# Shaping a minibinder against acetoacetate decarboxylase

The target is acetoacetate decarboxylase from Pseudomonadota: MDRQTYPTRVGPVELPILYYNAAAVFASFLVDEDKAQAVLPPELKAVTLRPGKGLVTVAFFEYVDTSVGSYNEMGIAVAGSPVKSRFKDTAAWHLGQSALPGMYVADLPVTTAAAHAAGHDCWGYPKIIVPIDFQLRDRDLDCGVRSEDGQAQLCRLSGRIGSGVRMSAPNLMTYTLFKGQLWRTVINTRGRMRHALGGEVRLQCDGDGAHPLSTRLRDLGLHGAKPLMVQSIQGMQAILPAGVPVK

The starting binder has 71 residues: MSFFDENLTLEELIDILDFFFEYAIGQKKTDKEGKKLWKKYFGNDDDDDIEESKKEYKKLIKLVIKEMKEK

Predicted complex (target, then binder):
Amino acid sequence: MDRQTYPTRVGPVELPILYYNAAAVFASFLVDEDKAQAVLPPELKAVTLRPGKGLVTVAFFEYVDTSVGSYNEMGIAVAGSPVKSRFKDTAAWHLGQSALPGMYVADLPVTTAAAHAAGHDCWGYPKIIVPIDFQLRDRDLDCGVRSEDGQAQLCRLSGRIGSGVRMSAPNLMTYTLFKGQLWRTVINTRGRMRHALGGEVRLQCDGDGAHPLSTRLRDLGLHGAKPLMVQSIQGMQAILPAGVPVK
Amino acid sequence: MSFFDENLTLEELIDILDFFFEYAIGQKKTDKEGKKLWKKYFGNDDDDDIEESKKEYKKLIKLVIKEMKEK
């Protein structure tokens, strides 16, 4: 293997990280554009799919077999594009390459110290270490994040996913702030992903808690929210290479 | 408050679905670097589902139109 080794706080890691077998769920929500923009750094403009509405994705991952071990992950990401982009305001699909849309990763909790160190030290992903539950059986979903001491349910994404179809999984395009600048990472994925209506799926957040993860979800208006779309997959593979700076 | 308590027009929903479809397929169509990575680390560069995905996308649009009419 001619992979490259990168230092982390818990030892070196080889990049790219290879995901041999994973399950994932992505729940997408329309939120007020101002709320989406408030999460984004100034280098990014919120992607709007309809006037005044930004896009937030809440994702859960069960990484069964990877080059860095097994772990679970949850993510909160806001769709954005660089403000210096040549993005044109015609149809979003014909401008994907010129617009460079991607998901700014606001929170990326994980269950292991190795995954925390790799994500933080190699990409600047904003990780914490917490318990994360992942259950996906056909269309029945029950995923959640608990606080560091296990005493509070910070969020729960659960319910029966609606009607849908299976298509190729998309590559994942992420943005982070890392080493003092904006970075873009293209995560190559493959597998048969189910793209579906939200059905009975709901996102619940800790309504009274002060934990930053729950507070972010409430501030986005997502407590009790119904997702527009739910994408789900088992048997996903992925390649997570080093990112590149955005100039 | 739930976003599905708001009525989306059919045109708005189709625009949203077109975004997800282009996000899923558009960047993969020309991703030569991704194909190299798949071959290098997994032994193959499987990306041959674009035409099947287009067919499935058409089915998703029909499904959504049907669901919208029933509400």

The site spans a sheet surface including the target's Val165, Met167, Asn188 and Arg192, a short helix around His94, and nearby loops. The binder meets it with three helices and their loops. Every structure and outcome here is a computed prediction, untested by experiment.

Each step alters the parent, the best design so far, and its substitutions carry forward only if it outranks that parent.

## Helix 1 and the N-terminal loop

Is binding preserved, improved or reduced following L17F and I25M?

Prediction: preserved. On the binder's helix 1, Phe17 keeps leucine's contact with the target's Met229 and reaches Leu197, while Met25 settles against the target's Ser168. The extra packing brings no evident gain.

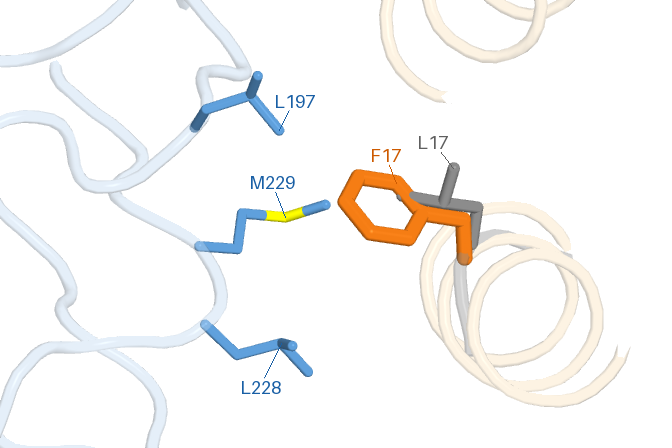
L17F near the target's Leu197, Leu228 and Met229, with the old side chain gray, the new one orange and target residues blue. Here and below, any dashes link polar atoms that lie close in one sampled model; the text counts only contacts that most of the models share.

Do F20I and E56I rate as positive, negative or null for affinity?

Prediction: negative, most likely. The binder's Phe20 rests on the target's Ser28, Leu228 and Met229, whereas the shorter isoleucine only grazes Met229. On helix 3, Ile56 keeps glutamate's contacts with the target's Val165 and Met167 but removes a charge. Either change could be responsible.

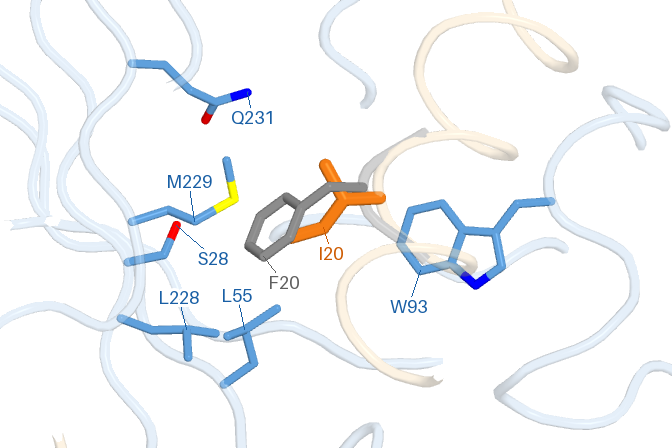
F20I near the target's Ser28, Leu228 and Met229.

True or false: would E6W and Y23A cost the binder some binding?

Prediction: false; binding is retained. Loop position 6 trades a salt bridge with the target's Lys53 for packing along Lys226 to Leu228 and a backbone hydrogen bond. Ala23 gives up tyrosine's contacts with the target's Trp93 and Met173. Gain and loss may cancel.

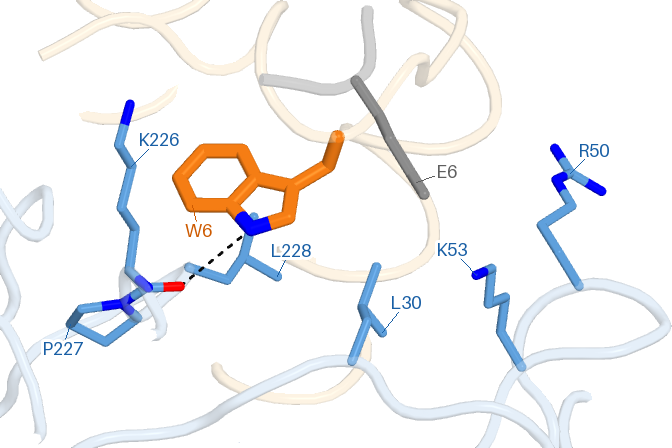
E6W near the target's Lys53, Lys226, Pro227 and Leu228.

Do F4Y and S53L preserve, improve or reduce binding?

Prediction: they preserve it, although the binder shifts. Its ring at position 4 moves from the target's Leu228 to Leu30 and Ala225. On helix 3, Leu53 still touches the target's Met167 but cannot make serine's hydrogen bonds to Ser168.

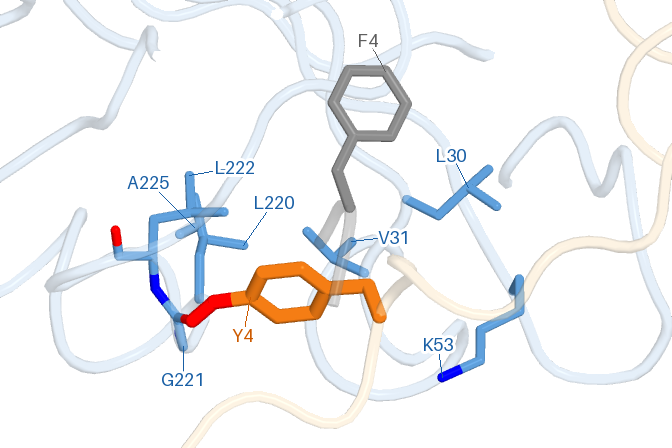
F4Y near the target's Leu30 and Ala225, with the old binder laid onto the new pose.

Are S2Q and E22V positive, negative or null for affinity?

Prediction: probably null. The binder's Gln2 sits more loosely on the target's Lys226 than serine does. Val22 lies against the target's Trp93 as glutamate does, suggesting that this contact needs no charge.

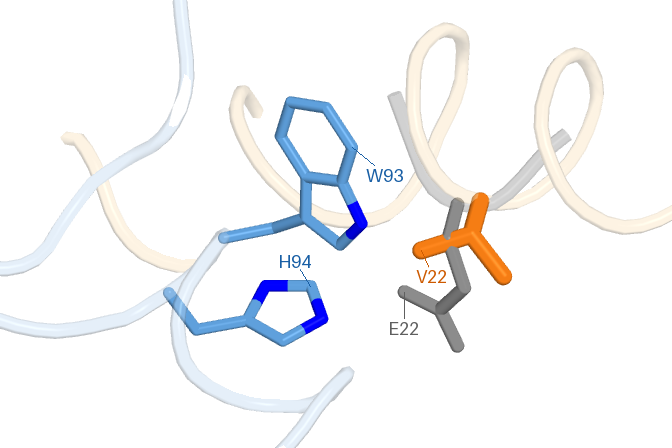
E22V beside the target's Trp93 and His94.

## The middle of helix 1 and its flanking loops

True or false: do F20M and E22D weaken binding?

Prediction: false; binding holds. The binder's Met20 only brushes the target's Ser28, and the shorter Asp22 lets go of Trp93. Because Phe20's packing can vanish here without penalty, its loss alone does not explain the setback with F20I and E56I.

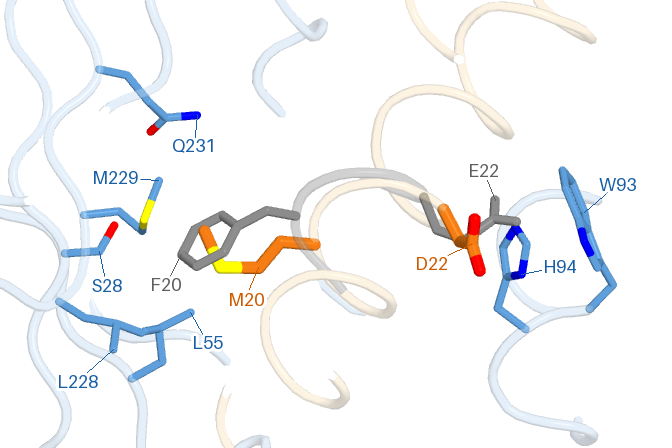
F20M and E22D near the target's Ser28, Trp93, Leu228 and Met229.

Following L13Q and F19S, is binding preserved, improved or reduced?

Prediction: preserved. Position 13 loses a faint touch on the target's Leu228. The binder's Phe19 lies against the target's Val47, Leu49, Leu55 and Trp93, a hydrophobic patch that small, polar serine hardly reaches. The contacts do not explain this tolerance.

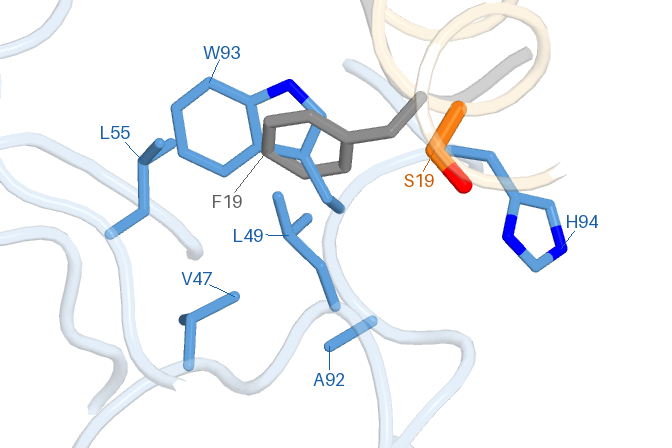
F19S near the target's Val47, Leu49, Leu55 and Trp93.

How do D18Q and D31E rate for affinity: positive, negative or null?

Prediction: likely negative. Position 18 loses its backbone hydrogen bond to the target's Trp93. In the loop after helix 1, Asp31 hydrogen-bonds to the target's Asn171 and Asn188, which glutamate scarcely touches. The same charge on a longer arm may fit badly, though D18Q could also be the cause.

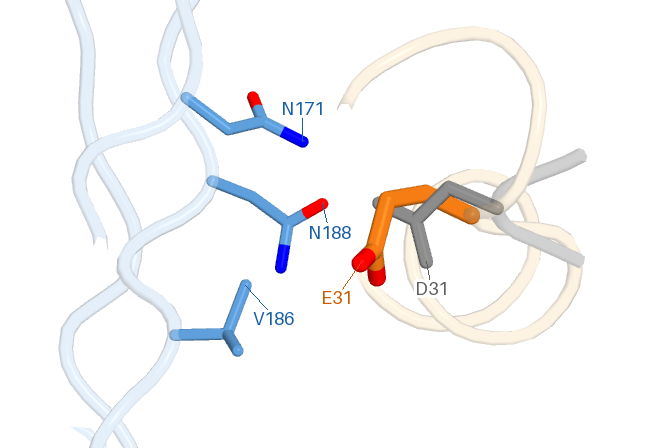
D31E near the target's Asn171, Val186 and Asn188.

True or false: would E6S and F19N sacrifice some binding?

Prediction: false; binding is kept. The binder's Ser6 drops the salt bridge to the target's Lys53, and Asn19 merely skims Trp93. Once again, neither that bridge nor the ring at 19 appears essential.

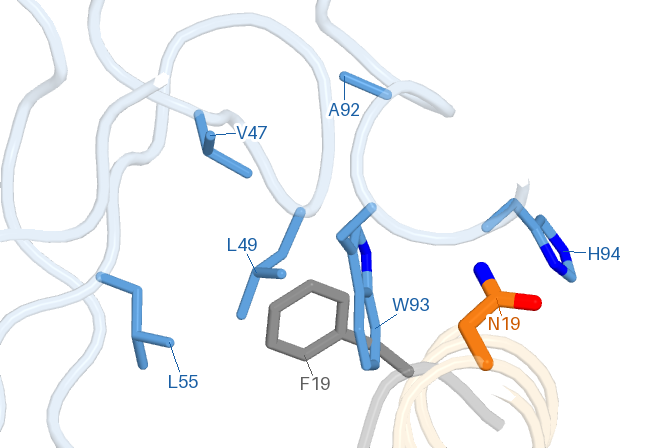
F19N near the target's Leu49, Leu55 and Trp93.

## Across the three helices

Is binding preserved, improved or reduced with L37N and E67N?

Prediction: preserved. On helix 2, Asn37 keeps leucine's contact with the target's Ile239, and its amide adds a hydrogen bond to Asn188. On helix 3, Asn67 rests on the target's Leu197, as glutamate does.

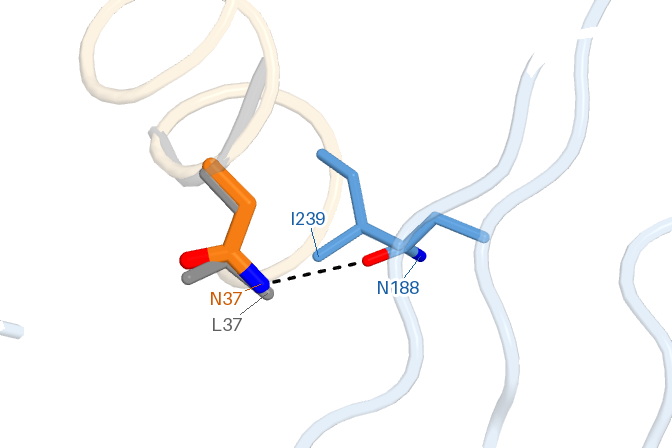
L37N beside the target's Asn188 and Ile239.

Is the effect of F4D and L60I on affinity positive, negative or null?

Prediction: negative, most likely. The binder's Asp4 abandons phenylalanine's packing on the target's Leu228, while Ile60, like leucine, stays on Val165. Since tyrosine is tolerated at 4, exchanging a ring for a charge on this greasy surface is the likelier cause, but L60I is not tested alone.

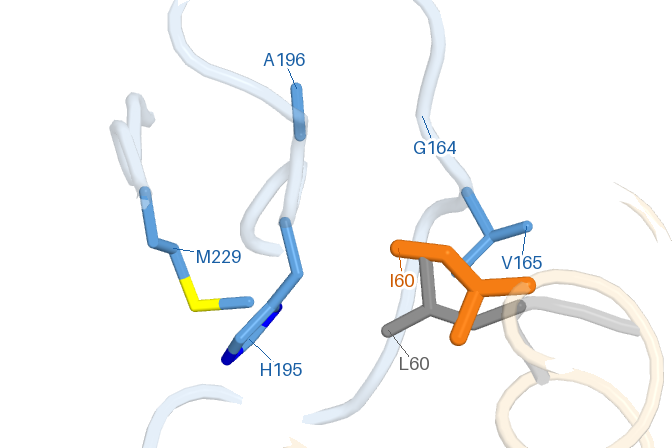
L60I near the target's Val165 and His195.

True or false: would Q27M and K40E cost some binding?

Prediction: false; the design gains binding and becomes the parent, carrying both substitutions forward. Late in helix 1, Gln27 touches the target's Met173; methionine also reaches Asn171 and Val186, plausibly suiting this partly hydrophobic patch. On helix 2, Lys40 barely meets the target's Asp2, whereas glutamate hydrogen-bonds to the backbone of Met1. Either or both may help, even as the binder's Phe19 loses much of its packing.

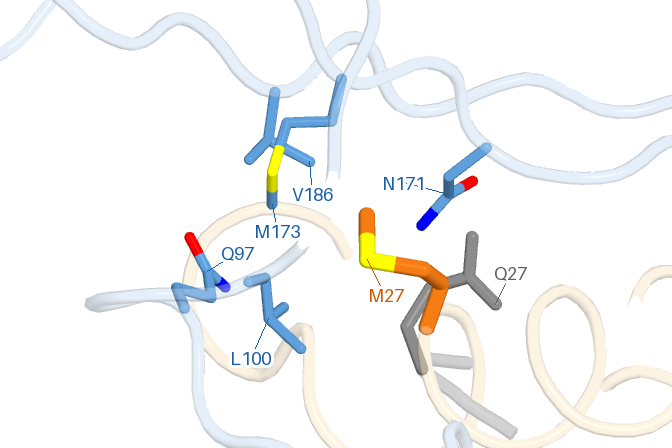
Q27M near the target's Asn171, Met173 and Val186.

Do E6V and S53D leave binding preserved, improved or reduced?

Prediction: improved, so both join the parent. The binder's Val6 gives up the salt bridge but packs against the target's Leu30 and Lys53. In the outgoing parent, Ser53 only grazes the target's Met167 and Ser168. Aspartate packs on both, hydrogen-bonds to Ser168 and forms a salt bridge with Arg192. That charge pairing, unavailable to serine or leucine, may explain the gain, though E6V could contribute.

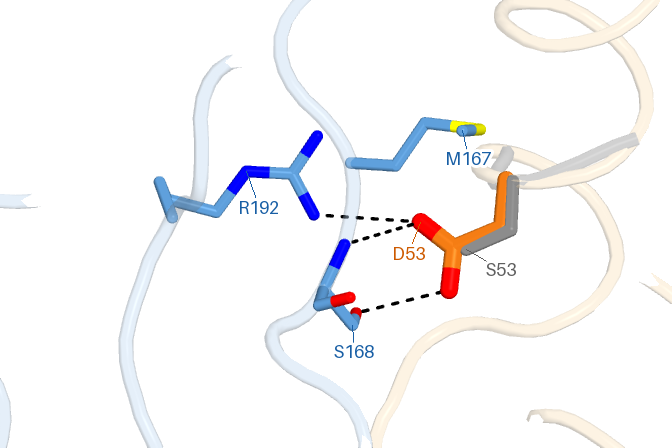
S53D beside the target's Met167, Ser168 and Arg192.

## The N-terminal loop and the junction of helices 1 and 2

Do F3L and L37M count as positive, negative or null for affinity?

Prediction: null, in all likelihood. The binder's position 3 hardly touches the target's Lys226 with either side chain. Met37 covers the target's Ile239 and Pro241 just as leucine does.

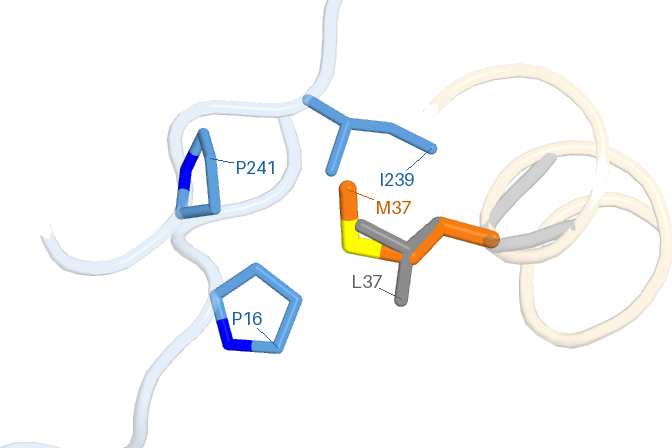
L37M near the target's Ile239 and Pro241.

True or false: do F3L and T30S take away some binding?

Prediction: false; binding is retained. The binder's Leu3 again stays peripheral. At the end of helix 1, Thr30 packs on the target's Ala91 and His94, while serine, a methyl group smaller, only brushes Trp93. That packing appears dispensable.

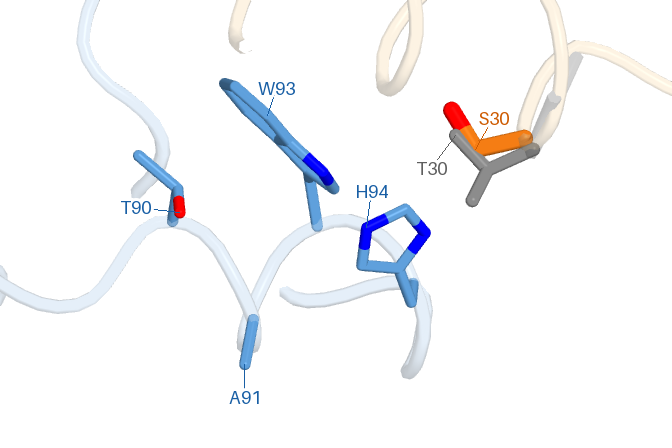
T30S near the target's Ala91, Trp93 and His94.

## The whole interface

The best design carries E6V, Q27M, K40E and S53D, and outranks the start with a confidently predicted interface: MSFFDVNLTLEELIDILDFFFEYAIGMKKTDKEGKKLWKEYFGNDDDDDIEEDKKEYKKLIKLVIKEMKEK

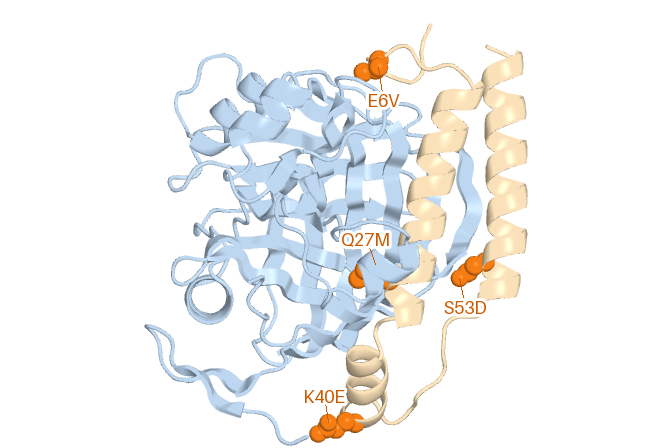
The final complex, with the target pale blue, the binder pale orange and side chains that differ from the start as orange spheres.

The predictions favor hydrophobic side chains at binder positions 27, against the target's Met173 and Val186, and 6, against Leu30. They favor acids at 53, facing the target's Ser168 and Arg192, and 40, facing its N-terminus. These arrive in pairs, so individual credit remains uncertain.

They also favor keeping a ring at binder position 4 and Asp31's short reach to the target's Asn171 and Asn188. The binder's Trp38, Tyr41 and Phe42 pack broadly on the target's surface around Leu18, Arg190 and Ile239, but are never varied. Binder positions 3, 19, 22 and 37 look permissive.

The combinations to avoid, each predicted to weaken binding, are F20I with E56I, D18Q with D31E, and F4D with L60I.